The target is a DUF4287 domain-containing protein from Burkholderiales: MTFEAYIKTIREKTGKGPLEFFDEAVAAGALLPGTKTMQFVDWLKARSGLGHGHAMAVWEAFKREGWVPLQAGGRDASKTASKTKGGRA

The starting design is a 91-residue minibinder: SPKLQFLQSKIFKMIDSAIDLIERGHGKTKAEVIEDVEWYYTVSLTYLKRKEKAVAEGKEKGVTKEDIRNLERIRKGLKKLKKMLDEFKAQ

The site spans a target helix, which presents L19, F22, D23, V26 and A27, and loops carrying L31 to P33 and G66 to P69. It is mostly nonpolar, with a negative charge at D23. Binder helix 1 rests against the target helix, while binder helix 2 reaches both that helix and the loops.

All structures and effects described here come from computational prediction, and none has been measured. Each variant makes replacements in the working design, the best binder so far, and is compared with it.

## Variant 1: Y40I+T42W

On binder helix 2, Y40 lies against target P33, and T42 against target W67, V68 and P69. With both replaced, the modelled interface deteriorates.

I40 still meets P33. W42 hydrogen bonds to the backbone of target G66 but gives up W67, possibly a poor trade, although either replacement could be responsible.

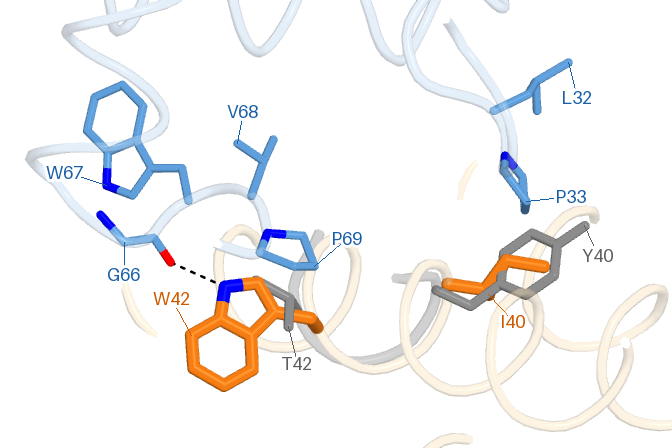
T42W+Y40I near target P33 and G66 to P69, with old side chains gray, new ones orange and target residues blue. Only one of the repeated predictions is pictured each time, with dashes for its possible hydrogen bonds; some don't hold up in repeat predictions, and the text doesn't count them.

## Variant 2: L7V+Y40K

L7 on binder helix 1 reaches target D23, V26 and A27, while Y40 covers target P33. The pair underperforms in silico.

K40 keeps the proline contact, but V7 touches only V26, and binder W39 loses target A72. Valine may be too short to span this stretch of the target helix.

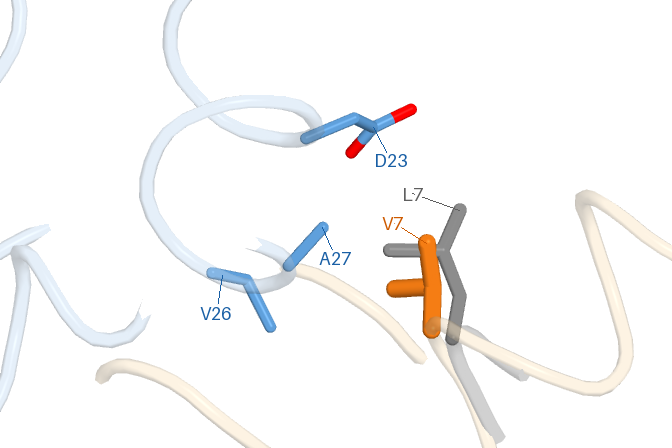
L7V beside target D23, V26 and A27.

## Variant 3: Y40Q+T42Y

These replacements again affect binder Y40, at target P33, and T42, at target W67 to P69. Computed binding goes down sharply.

Q40 stays on P33, but Y42 retains only P69. Both aromatics tried at 42 lose W67, suggesting that a large ring sits poorly against this loop.

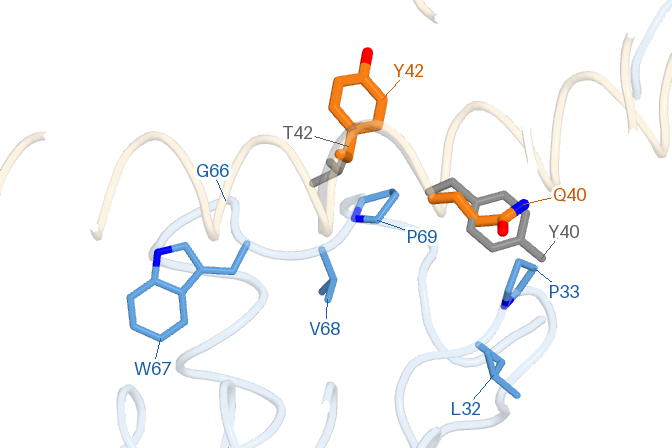
T42Y+Y40Q with target L32, P33 and G66 to P69.

## Variant 4: W39T+T42I

W39 on binder helix 2 hydrogen bonds to the backbone of target L31 and contacts target L31, L32, P33, T35, P69 and A72. T42 faces target W67 to P69. The modelled interface improves, and this variant becomes the working design.

T39 touches just P33 and P69, I42 keeps threonine's partners, and binder V43 now reaches target L31. Removing the bulky indole may let the helix settle more closely, while isoleucine offers the loop a fully nonpolar surface. A residue with many contacts is not necessarily the best fit.

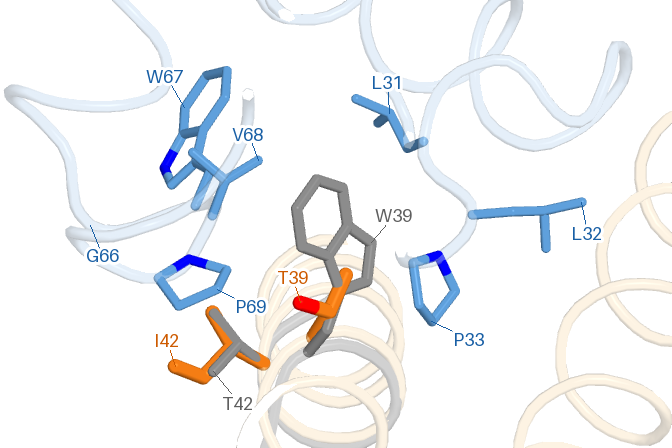
W39T+T42I among target L31 to P33 and G66 to P69.

## Variant 5: T39W+K51W

Binder T39 sits by target P33 and P69, and K51, farther along helix 2, forms a salt bridge with target D23. The result is a predicted loss.

W39 recovers its earlier contacts, and binder V43 again loses target L31, consistent with the indole holding them apart. W51 only grazes D23 and has no charge to pair with it, so both replacements may contribute.

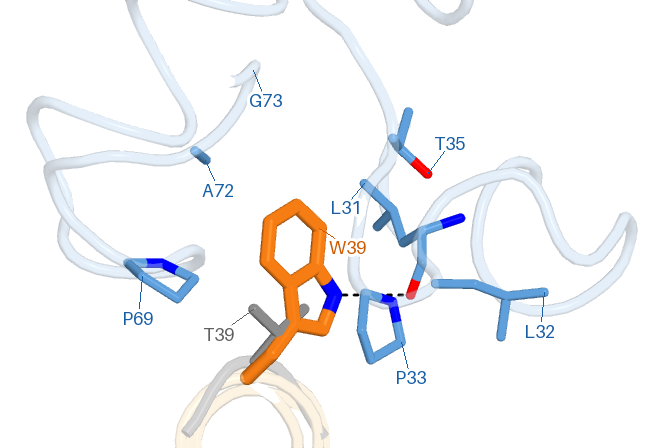
T39W with target L31 to P33, T35, P69 and A72.

## Variant 6: L7F+K51R

Binder L7 spans target D23, V26 and A27, and K51 pairs with that same aspartate. Computed binding goes down.

R51 preserves the salt bridge, whereas F7 keeps D23 and A27 but loses V26. A flat ring may follow this surface less well than leucine, though a cost from arginine cannot be excluded.

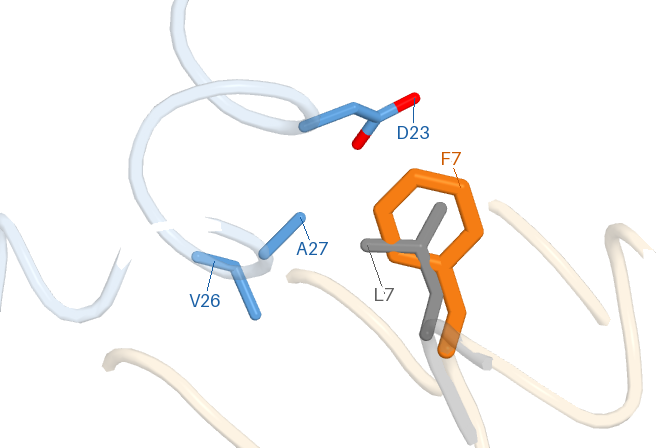
L7F next to target D23, V26 and A27.

## Variant 7: V43L+R50N

On binder helix 2, V43 nestles against target F22 and L31, while R50 touches target L19 and forms a salt bridge with target D23. The change is predicted to destabilize the complex.

L43 has the same partners as valine, and N50 keeps L19 without the salt bridge. Crowding by leucine or the missing charge could explain the loss; this variant cannot separate them.

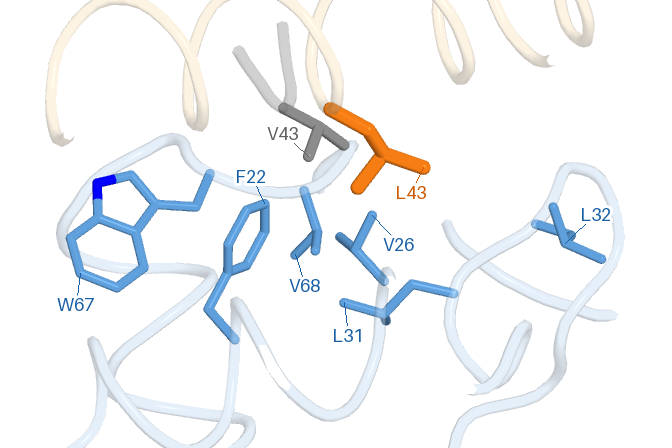
V43L amid target F22, V26, L31 and W67.

## Variant 8: I42T+T46G

Binder I42 contacts target W67 to P69, and T46, a helical turn away, contacts target F22 and W67. Computed binding is essentially unchanged, so the working design keeps I42 and T46.

T42 holds the same loop residues. G46 scarcely reaches the two rings, but binder R50 gains contact with W67, which may compensate.

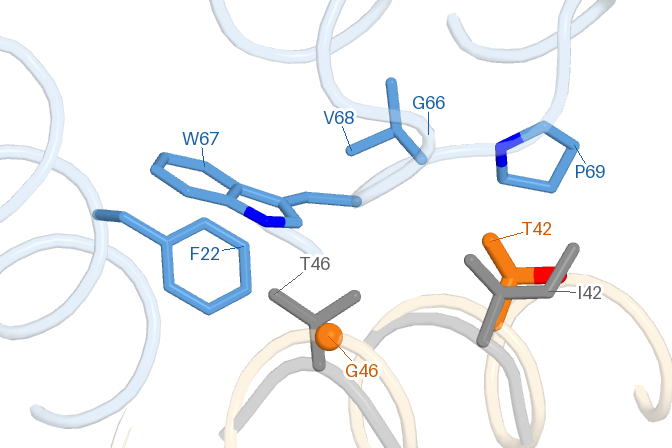
I42T+T46G facing target F22 and G66 to P69.

## Variant 9: F6Y+K51D

F6 on binder helix 1 rests on target A27, and K51 pairs with target D23. A large predicted loss follows.

The binder cannot be placed reliably, so its new contacts are unknown. Aspartate at 51 would plausibly repel D23, and the added hydroxyl at 6 may suit a nonpolar contact poorly.

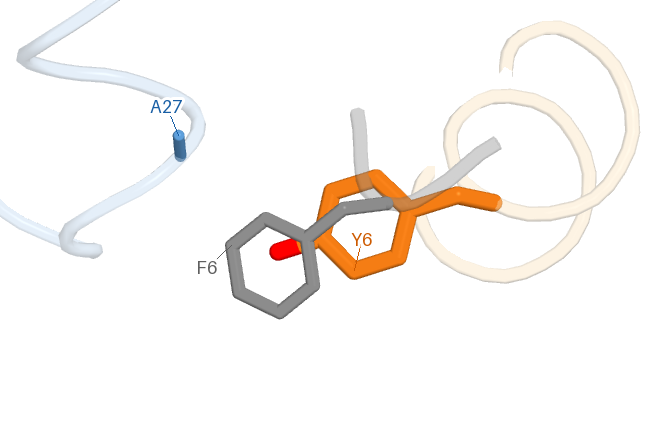
F6Y shown with target A27.

## Variant 10: T39Y+Y47R

Binder T39 meets target P33 and P69, while Y47, also on helix 2, only brushes target F22 and D23. This variant underperforms badly in silico.

No dependable binding arrangement emerges to explain why. Tyrosine returns bulk to position 39 and arginine puts a charge near F22, and either might disturb the fit.

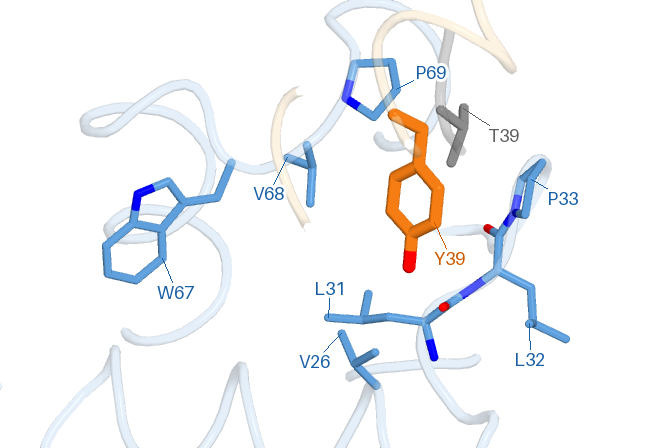
T39Y with target V26, L31 to P33 and W67 to P69.

## Variant 11: V43L+T46M

Binder V43 and T46 share target F22, with V43 also touching target L31 and T46 target W67. The modelled interface deteriorates markedly.

L43 and M46 keep those partners, so the contacts alone do not explain the result. Enlarging two side chains on the same helical face may overfill the space around F22.

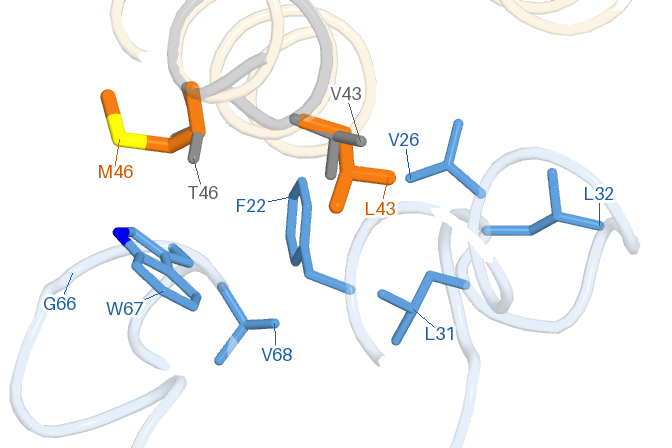
V43L+T46M beside target F22, V26, L31 and W67.

## Variant 12: I42T+D86E

Binder I42 lies along target W67 to P69, whereas D86 on helix 3 has no consistent target contact. Computed binding holds about level, and neither replacement is kept.

T42 touches V68 and P69 but not W67, and E86 remains uninvolved. Restoring threonine has twice made little difference, which suggests that W39T supplied most of the predicted gain in variant 4.

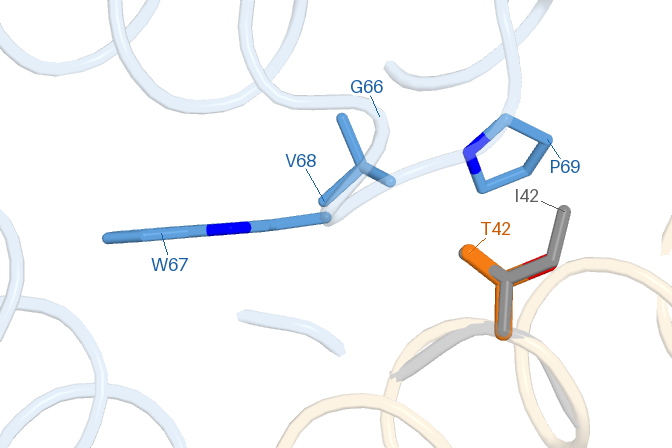
I42T against target G66 to P69.

## Variant 13: F6Y+Y40F

Binder F6, on target A27, gains a hydroxyl, and Y40, on target P33, loses one. Together they are predicted to destabilize the complex severely.

The binder's placement becomes uncertain, leaving no contacts to interpret. F6Y also appears in variant 9, with a similar result, making it a suspect, but it has not been tested alone.

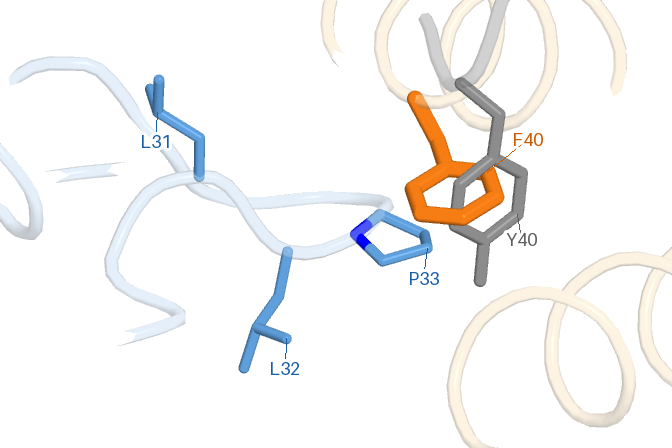
Y40F near target L31, L32 and P33.

## Variant 14: E35Q+Y47F

On binder helix 2, E35 skims target Q71, and Y47 skims target F22 and D23. The variant performs about the same in silico and is not carried forward.

Q35 and F47 remain marginal contacts, which may be why these conservative changes are tolerated. Binder R50 adds a hydrogen bond to the backbone of target L19, without evident net benefit.

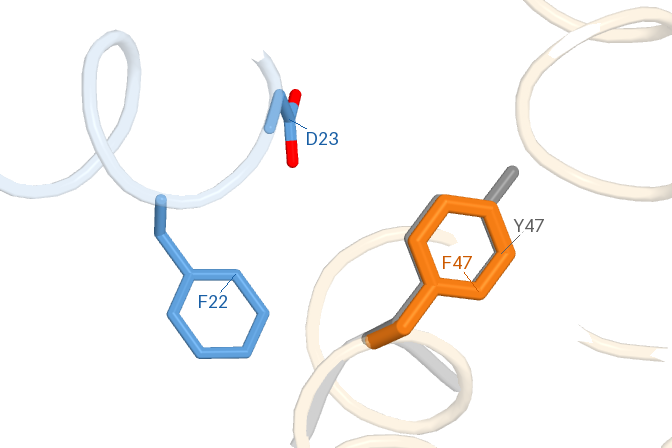
Y47F alongside target F22 and D23.

## Variant 15: F6L+I11H

On helix 1 of the working design, F6 contacts target A27 and I11 lightly touches target V26. Computed binding drops steeply.

The binder adopts a different pose. L6 grazes target L19, while H11 lies against target G66 and W67 and hydrogen bonds to W67 and the backbone of target E65. These bonds apparently fail to make up for leaving the original arrangement.

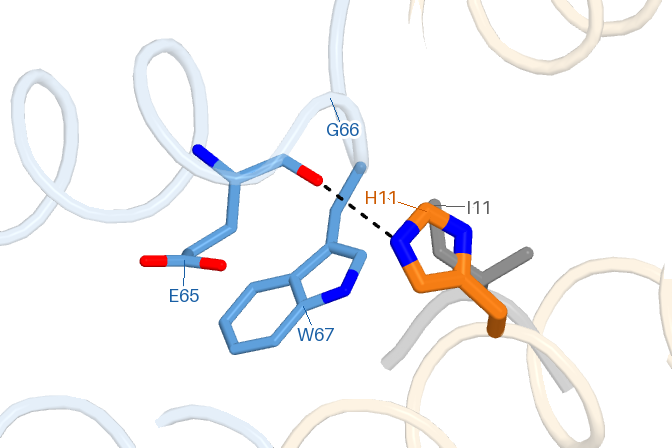
I11H by target E65, G66 and W67, with the old binder laid onto the new pose.

## Variant 16: V43L+Y47H

Binder V43 sits against target F22 and L31, and Y47 is at the fringe of target F22 and D23. The predicted loss is large.

L43 retains both partners, and H47 makes no lasting target contact. Every variant containing V43L has underperformed, hinting at limited room here, though each carries a second replacement.

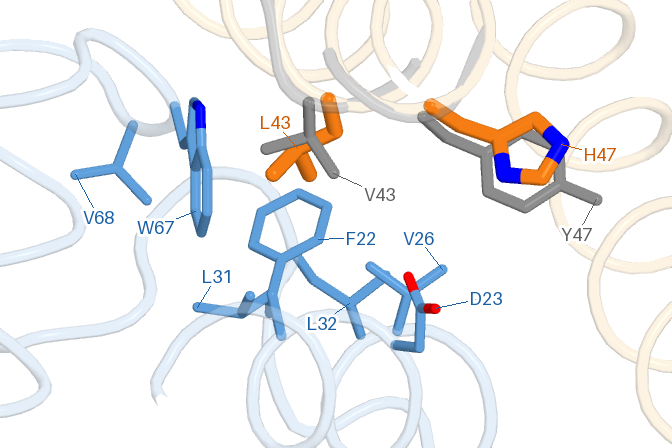
V43L+Y47H with target F22, D23, L31 and W67.

## Variant 17: T46A+R50N

Binder T46 touches target F22 and W67, while R50 contacts target L19 and pairs with target D23. Computed binding goes up, and both replacements enter the working design.

A46 keeps both aromatic partners. N50 loses the salt bridge but now touches W67 as well as L19. Small, nonpolar and helix-favoring, alanine may fit the rings better than threonine. R50N also appears in the unfavorable variant 7, so the gain can be credited only to the pair.

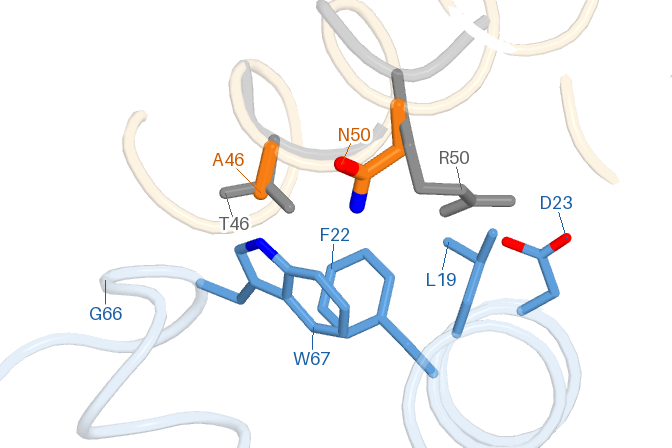
T46A+R50N among target L19, F22, D23 and W67.

## Variant 18: I11W+E32Q

In the new working design, I11 rests on target V26, and E32 on helix 2 has no regular target partner. The modelled interface deteriorates greatly.

W11 hardly reaches V26, Q32 stays uninvolved, and binder Y47 now lies against target F22 and D23. The tryptophan is the likelier cause, perhaps because its bulk shifts how the helices sit.

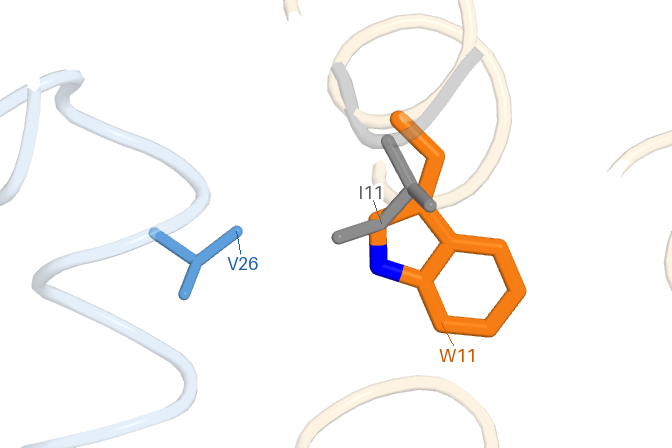
I11W next to target V26.

## What this target wants

The best design is variant 17, which carries W39T+T42I+T46A+R50N: SPKLQFLQSKIFKMIDSAIDLIERGHGKTKAEVIEDVETYYIVSLAYLKNKEKAVAEGKEKGVTKEDIRNLERIRKGLKKLKKMLDEFKAQ

It far outperforms the starting design in silico, and its interface is predicted with confidence.

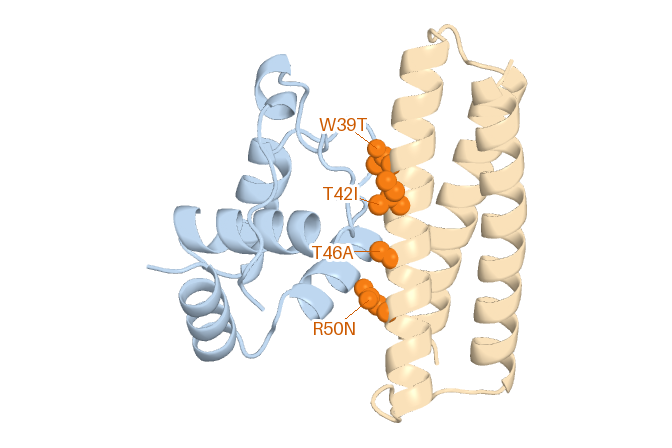
The whole final complex, with the target pale blue, the binder pale orange and side chains that differ from the start as orange spheres.

The predictions favor compact side chains along binder helix 2: threonine at 39 against target P33 and P69, isoleucine or threonine at 42 along target W67 to P69, and valine at 43 against target F22 and L31. Alanine at 46, together with asparagine at 50, covers target L19, F22 and W67.

Around this center, they favor keeping nonpolar F6, L7 and I11 of the binder on the target's V26 and A27 patch, and binder Y40 on target P33. Binder K10 and D36 also touch A27 and P33, respectively. A positive side chain at binder 51 pairs with target D23, and in the final model binder E35 forms another salt bridge with target R75.

The predictions disfavor variants with aromatics at binder 39 or 42, extra bulk at 11, 43 or 46, tyrosine at 6, or no positive charge at 51. Because replacements come in pairs, these preferences are inferences, but together they point to a site that rewards a close fit more than large side chains.